# Nanobody contacts on a MoaD/ThiS family protein

The target belongs to the MoaD/ThiS family of small sulfur carriers with a ubiquitin-like fold. The site comprises an acidic strand edge, a neighbouring helix and the loop that follows that helix.

Target sequence: MAPHHAAMQVRFHGRDHNMEIECDEGTSVREALAAAGVLASTVIVSHDGVVLPHATLLNADVSLLVTTVSSGG

Starting nanobody (VHH): QVQLVESGGGLVQPGGSLRLSCVASGFTYDSGVLEFMGWFRQAPGKEREGLSRISIGPHRVTSYSDSVKGRFTISRDNAKNTVYLQMNSLKPEDTAVYYCARLYGYYDGSKEKYYWGQGTQVTVSS

Structure prediction before any mutation:
Amino acid sequence: MAPHHAAMQVRFHGRDHNMEIECDEGTSVREALAAAGVLASTVIVSHDGVVLPHATLLNADVSLLVTTVSSGG
Amino acid sequence: QVQLVESGGGLVQPGGSLRLSCVASGFTYDSGVLEFMGWFRQAPGKEREGLSRISIGPHRVTSYSDSVKGRFTISRDNAKNTVYLQMNSLKPEDTAVYYCARLYGYYDGSKEKYYWGQGTQVTVSS
């Protein structure tokens, strides 16, 4: 069985989120959020303090901060 | 119309393995819609529990619940419209009816839609 060297690990972390996703290179943030069951419209995703548009493509293992933008108050 | 047929369930001893299959029909990939297949299970007296998801689109994206991560592996064969769940290191608490599901995710973050198979029984017992 051939190894899956192209697969990436994407970690979503934050106050309400702690999830790991395995995905191919070129997967968008939106696709990874959907795999995690996170509604994209409810969150902002950032890396090292920089907000990433949900269409951003992921090409390496990464840990991303997920912040809920619509809290129940 | 979407049809999902699970197979591969049965009786197995603790520590054993099973491979479930789910053949789907009545759908086509649409690049404008995020579509997933997933595995869920329901034990008597408990709520249905999500176990794993895999995308159907051009990029493979997978996720696992903490309860099965490291023991179960989801995979797909898009040419056969089939997804699989390889279940290793089975425990008595894995005893349940296992369901395949088709899930839609929308760009605007609206609620997911689910289409369910009929289920296949998995029993882990000595």

All structures and binding effects here are computed estimates, and confirming them would take experiments. Numbering is sequential along each chain and follows no antibody scheme. Residues belong to the nanobody unless labelled as the target's. Each variant is made from and compared with the best design so far, initially the starting nanobody.

## The CDR2 strand and its neighbours

The first variant changes Arg60 to Glu, Asp108 to Asn and Glu112 to Gln. Arg60 in CDR2 hydrogen-bonds through its backbone to target Asp24, while in CDR3, Asp108 grazes target Ser41 and Glu112 grazes target Ala34 and Gly37. Predicted binding is greatly reduced. The variant has no reliable modelled position, though repulsion between Glu60 and target Asp24 is one possible cause.

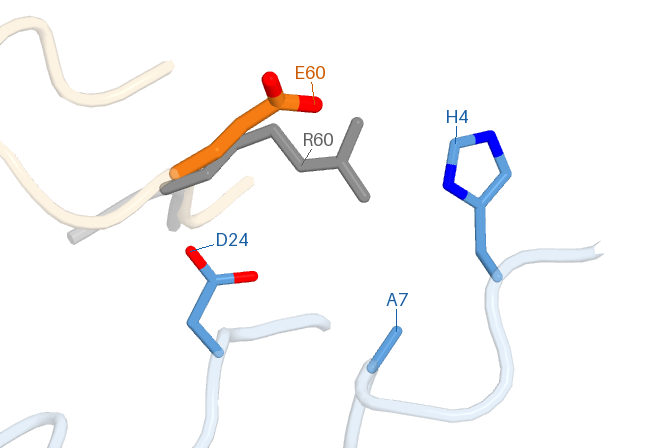
Arg60 to Glu, overlaid on the earlier pose near target Asp24, with the old side chain gray, the new one orange and target residues blue. Throughout, dashed lines are the polar contacts of just the one model drawn; some don't hold up in repeat predictions, and the text doesn't count them.

Arg60 to Glu is next combined with Val61 to Phe and Tyr107 to Trp. Val61 rests on target Cys23 and Ala35, and Tyr107 meets target Arg30 through packing and a backbone hydrogen bond. This variant ranks far worse. It cannot be placed with confidence; the added negative charge or either larger ring could be responsible.

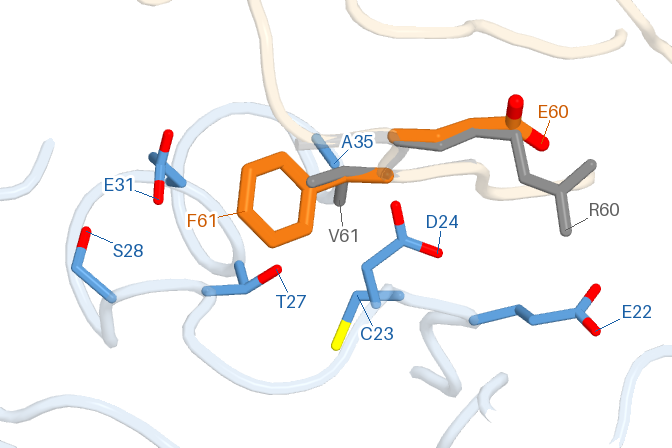
Val61 to Phe and Arg60 to Glu, overlaid on the earlier pose near target Cys23, Asp24 and Ala35.

Another variant pairs Arg53 to Ser with Gly109 to Ala. Arg53 hydrogen-bonds to the backbone of target Ala34, and Gly109 skims target Leu39, Ala40 and Ser41. The pair is expected to hurt binding severely. No dependable complex emerges, so the loss of arginine's reach is only a tentative explanation.

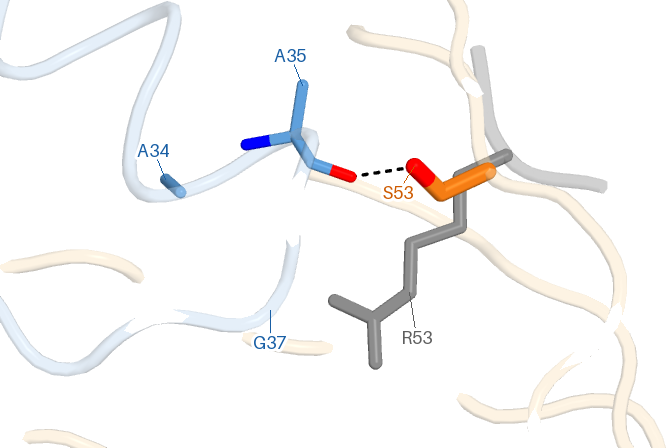
Arg53 to Ser beside target Ala34, Ala35 and Gly37.

Leu34 to Asp, Arg53 to His and Thr62 to Ile come together. Besides the Arg53 bond, they involve Leu34 of CDR1, lying against target Arg30 and Glu31, and the backbone pairing of Thr62 with target Glu22. The set is computed to be strongly unfavorable. Its pose is uncertain, although an aspartate near target Glu31 could be repelled.

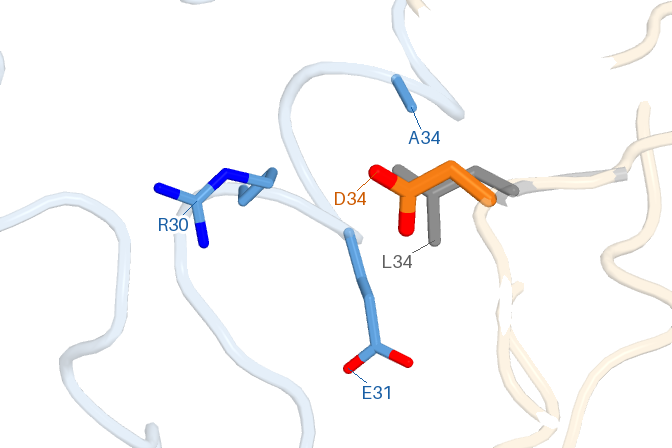
Leu34 to Asp beside target Arg30, Glu31 and Ala34.

Thr62 to Glu, Gly109 to Val and Ser110 to Ala alter the partner of target Glu22 and two residues that brush target Leu39. Predicted binding is reduced. The new contacts cannot be read reliably, but Glu62 would bring negative charge to an already acidic strand. The starting nanobody remains the best design so far.

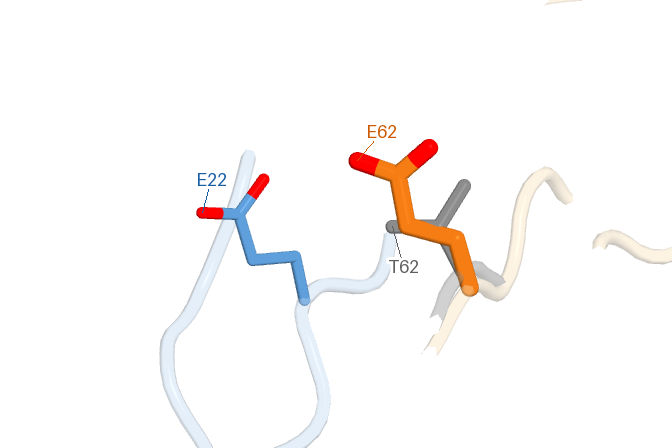
Thr62 to Glu opposite target Glu22.

## CDR3 along the target loop

Glu112 to Ile, made alone, replaces a residue in marginal contact with target Ala34 and Gly37. Predicted binding is improved, and the substitution is carried forward. Ile112 settles against target Gly37 and Leu39, a nonpolar surface that probably suits a hydrocarbon better than a carboxylate. The gain comes even though Arg53 loses its hydrogen bond to target Ala34.

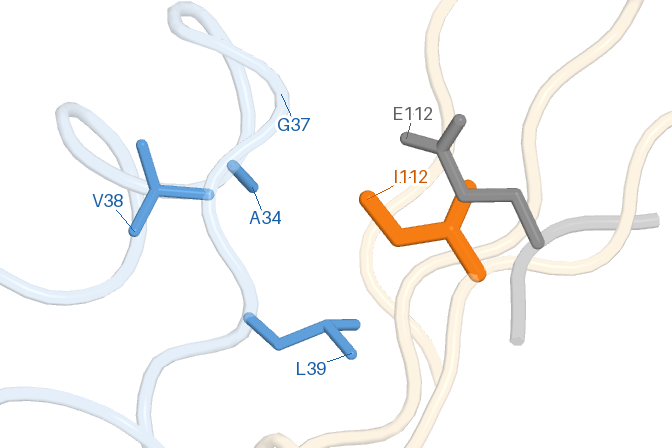
Glu112 to Ile beside target Ala34, Gly37, Val38 and Leu39.

Tyr107 to Gln and Lys111 to Glu change one residue that packs and bonds with target Arg30 and another at the fringe of target Leu39. Predicted binding is essentially unchanged, and the pair is not kept. Gln107 only grazes target Arg30 and Glu111 stays peripheral, suggesting that the tyrosine's contacts contribute little.

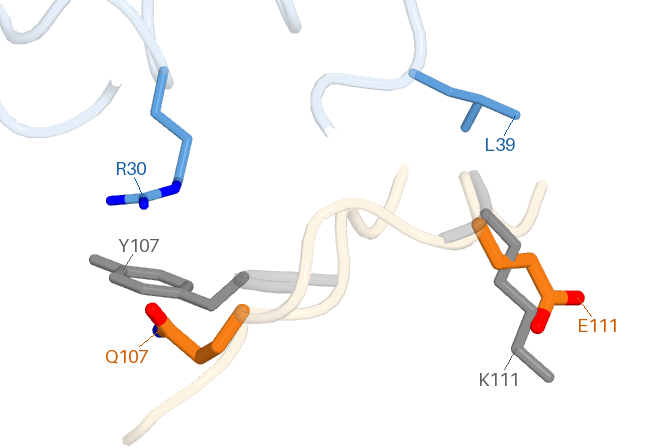
Tyr107 to Gln and Lys111 to Glu with target Arg30 and Leu39.

## The helix face and strand edge

Within CDR2, a variant changes His59 to Lys, Val61 to Ile and Thr62 to Lys. His59 lies on target Gly26 and Thr27 and hydrogen-bonds to target Glu31. Val61 touches target Cys23, Thr27 and Ala35, and Thr62 pairs with target Glu22. The variant ranks better and becomes the best design so far.

Lys59 forms a salt bridge with target Glu31, Ile61 fits against target Cys23, Glu31 and Ala35, and Lys62 keeps the backbone pairing. Nearby, Arg53 shifts onto target Ala36 and Gly37, and Arg60 loses its backbone pairing with target Asp24. Positive charge facing an acidic surface and fuller packing may both contribute, but their shares cannot be separated.

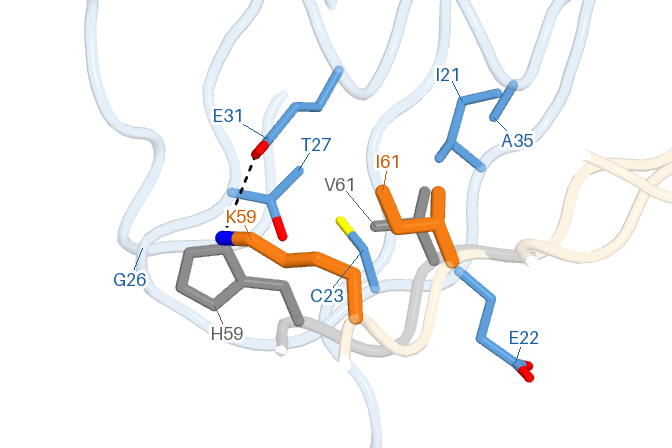
Val61 to Ile and His59 to Lys near target Cys23, Thr27, Glu31 and Ala35.

Leu34 to Ala and Ser110 to Ala trim side chains that respectively rest on target Glu31 and graze target Leu39. Together they are computed to be highly unfavorable. The nanobody's Ala34 has no consistent target contact, while Ala110 sits much as serine did. Lost leucine packing is the likelier cause, and new hydrogen bonds from Lys59 and Gly109 do not compensate.

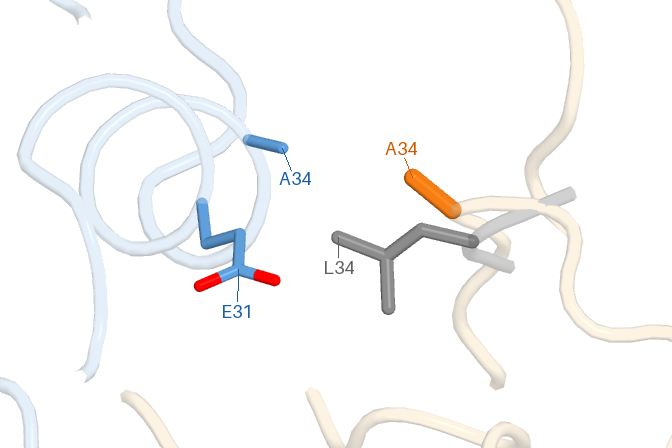
Leu34 to Ala beside target Glu31 and Ala34.

Arg60 to Ile is paired with Tyr107 to Gln. At this stage Arg60 only skims target Glu22, Cys23 and Asp24, and Tyr107 has no lasting contact. The pair is expected to help, and both substitutions are carried forward. The contacts stay the same and do not explain the gain.

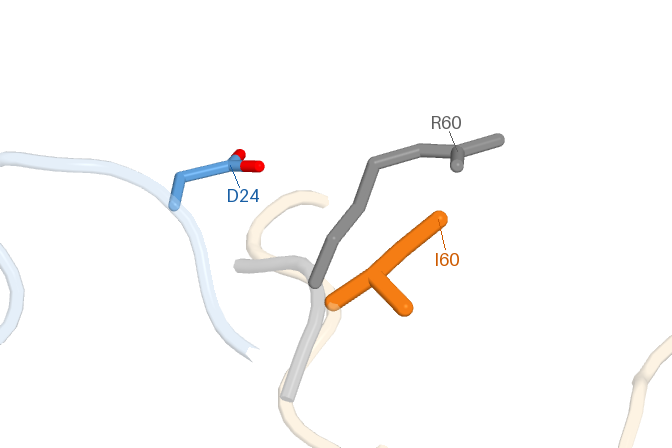
Arg60 to Ile beside target Asp24.

## The loop and strand flanks

Ser110 to Asp alone adds a charge at a position just within reach of target Leu39. The variant ranks about the same and is not adopted. Asp110 remains marginal, which may be why it is tolerated. Added contacts elsewhere, between Leu34 and target Ala34 and between Lys69 and target Gln9, bring no evident benefit.

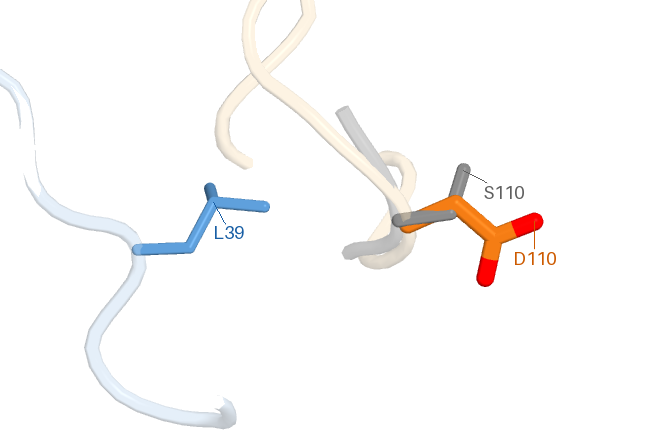
Ser110 to Asp near target Leu39.

Ile60 to Arg, Lys62 to Thr and Ile112 to Glu restore three starting residues. Ile60 lies loosely along the target strand, Lys62 pairs with target Glu22, and Ile112 covers target Gly37, Val38 and Leu39. Predicted binding is sharply reduced. Positions 60 and 62 keep their contacts, but Glu112 hardly engages the loop, Tyr64 stops packing against target Glu22, and Tyr106 loses its hydrogen bond to target Ala34. The earlier single substitution at 112 suggests that lost loop packing is part of the cost.

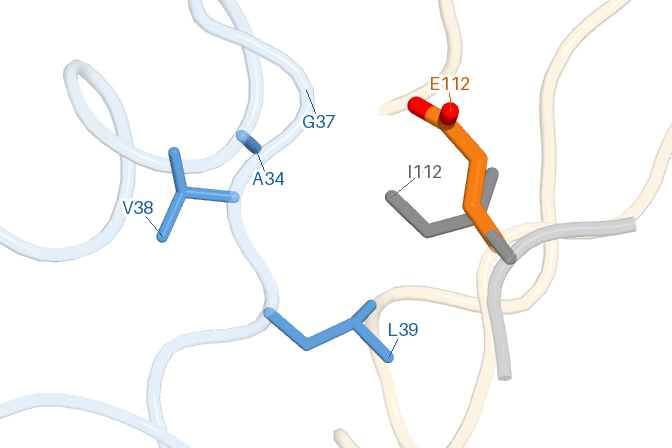
Ile112 to Glu beside target Gly37, Val38 and Leu39.

## CDR1 and CDR2 across the helix and strand

Phe36 to Tyr and Arg53 to Ser act at the end of the helix, where Phe36 covers target Ala34 and Ala35 and Arg53 lies against target Ala36 and Gly37. This variant ranks much worse. Tyr36 keeps the packing and hydrogen-bonds to the backbone of target Glu31, while Ser53 bonds to that of target Ala35. However, Ile61 leaves target Ala35 and Tyr106 leaves target Ala34. The new polar bonds seem a poor exchange for the disturbed packing.

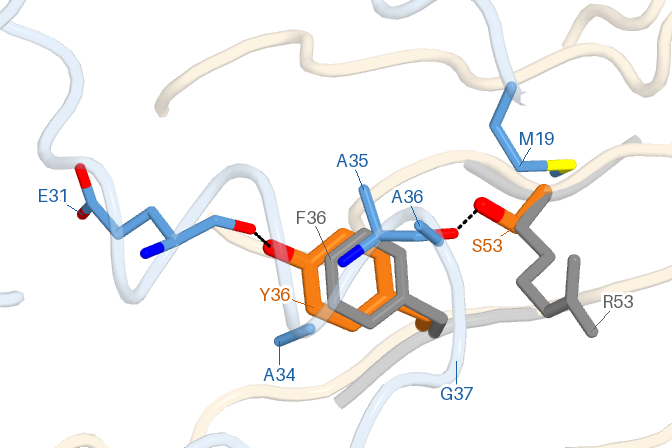
Phe36 to Tyr and Arg53 to Ser near target Glu31, Ala34, Ala35, Ala36 and Gly37.

Leu34 to Asp and Lys62 to Leu replace residues touching target Glu31 and Glu22, respectively. The combination is expected to hurt. Asp34 sits close to the like charge of target Glu31, while Leu62 keeps the backbone bond and leans on target Glu22. Both make the nanobody less positive beside acidic residues, which plausibly outweighs the backbone bonds that Ile60 gains with target Asp24.

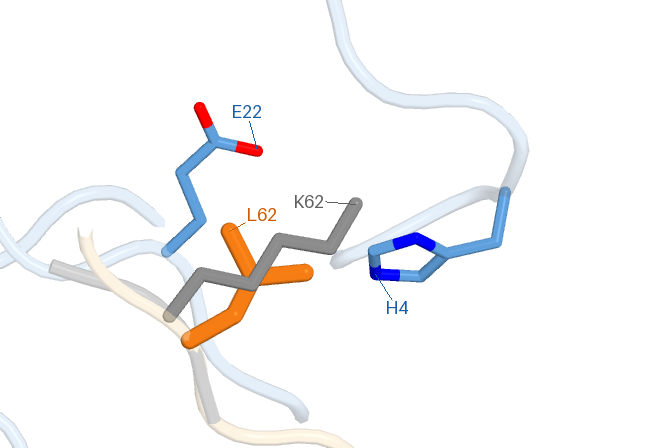
Lys62 to Leu with target His4 and Glu22.

Ile60 to Arg and Lys62 to Thr, both along the target strand, now accompany Lys111 to Ile at the edge of target Leu39. The computed effect is strongly unfavorable. All three positions keep their contacts, but Ile61 loses packing with target Glu31, Tyr64 loses packing with target Glu22, and Tyr106 loses its bond to target Ala34. Since Ile112 is intact, this hints that the side chain at 60, 62 or both matters, although Ile111 could contribute.

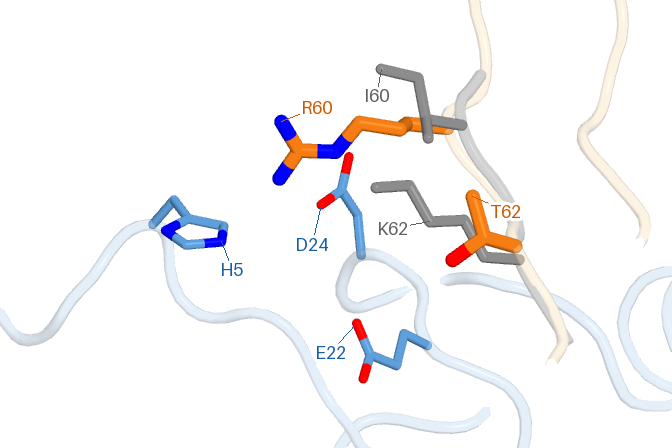
Ile60 to Arg and Lys62 to Thr near target His5, Glu22 and Asp24.

## The helix end and adjoining loop

Phe36 to Met, Gly109 to Val and Lys111 to Trp are made together. Phe36 sits on target Ala34 and Ala35, the Gly109 backbone bonds to target Ser41, and Lys111 brushes target Leu39. Predicted binding is much reduced. The replacements preserve those contacts, yet Tyr106 comes away from target Ala34 and Leu34 shifts off target Glu31. Losing the rigid ring or the flexible glycine may unsettle these neighbours.

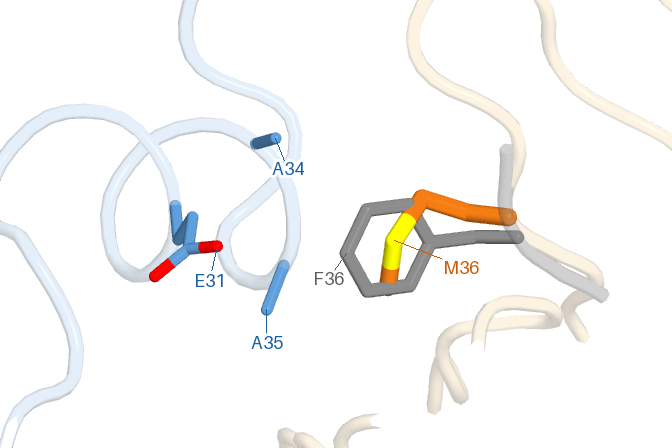
Phe36 to Met beside target Glu31, Ala34 and Ala35.

Phe36 to Gly and Ile112 to Thr shrink the side chains covering target Ala34 and Ala35 and target Gly37 through Leu39. The result ranks far worse. Gly36 makes no stable contact, and Thr112 only just reaches target Leu39. Uncovering both nonpolar patches is the probable cause.

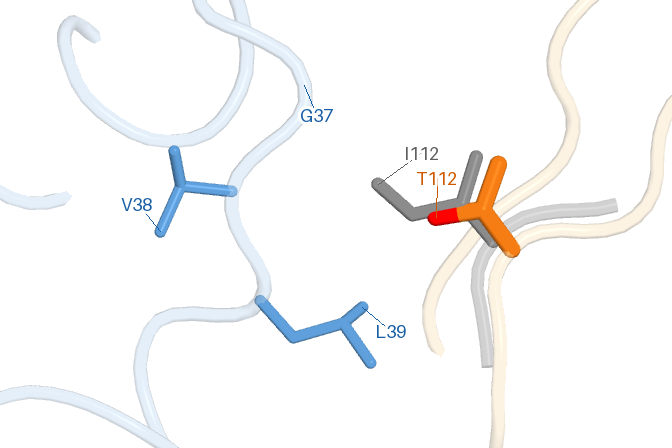
Ile112 to Thr beside target Gly37, Val38 and Leu39.

Lys111 to Glu, on its own, reverses a charge in glancing contact with target Leu39. Predicted binding is about unchanged, and the substitution is not kept. Glu111 is just as peripheral, so the charge here seems to matter little.

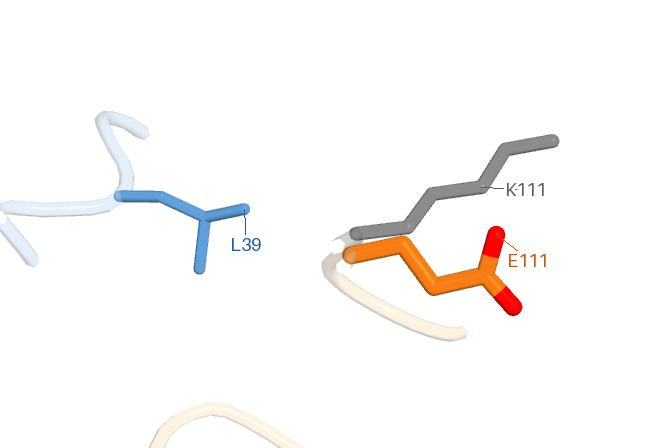
Lys111 to Glu near target Leu39.

## The whole interface

The overall best design carries His59 to Lys, Arg60 to Ile, Val61 to Ile, Thr62 to Lys, Tyr107 to Gln and Glu112 to Ile. Its predicted binding is greatly improved over the start, and its interface is modelled with confidence.

Final sequence: QVQLVESGGGLVQPGGSLRLSCVASGFTYDSGVLEFMGWFRQAPGKEREGLSRISIGPKIIKSYSDSVKGRFTISRDNAKNTVYLQMNSLKPEDTAVYYCARLYGYQDGSKIKYYWGQGTQVTVSS

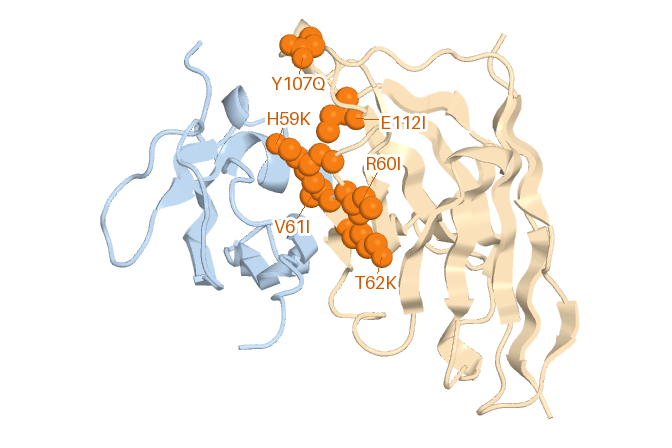
The final complex, with the target pale blue, the nanobody pale orange and side chains that differ from the start as orange spheres.

The predictions favor nonpolar cover over the target's helix end and loop. The clearest case is isoleucine at 112 against target Gly37 through Leu39, the only gain isolated by a single substitution. Combined variants support leucine at 34, phenylalanine at 36 and a long arginine at 53. Tyr106 is never substituted, but its hold on target Ala34 weakens in several poorly ranked variants.

Along the acidic surface, the predictions favor lysine at 59 facing target Glu31, lysine at 62 beside target Glu22, and isoleucine at 61 between strand and helix. Isoleucine at 60 belongs to the favored set without a clear structural reason. The framework extends this edge, with Tyr64 pairing backbone to backbone with target Glu20 and Asp66 forming a salt bridge with target Arg11.

Positions 110 and 111 accept negative charge with little predicted effect, and 107 does not appear to need a ring. Variants with acidic residues at 34, 60, 62 or 112, or smaller side chains at 34, 36, 53 or 112, are disfavored, though most of that evidence comes from combined substitutions. Overall, the predictions favor close nonpolar packing and complementary charge over extra hydrogen bonds gained at their expense.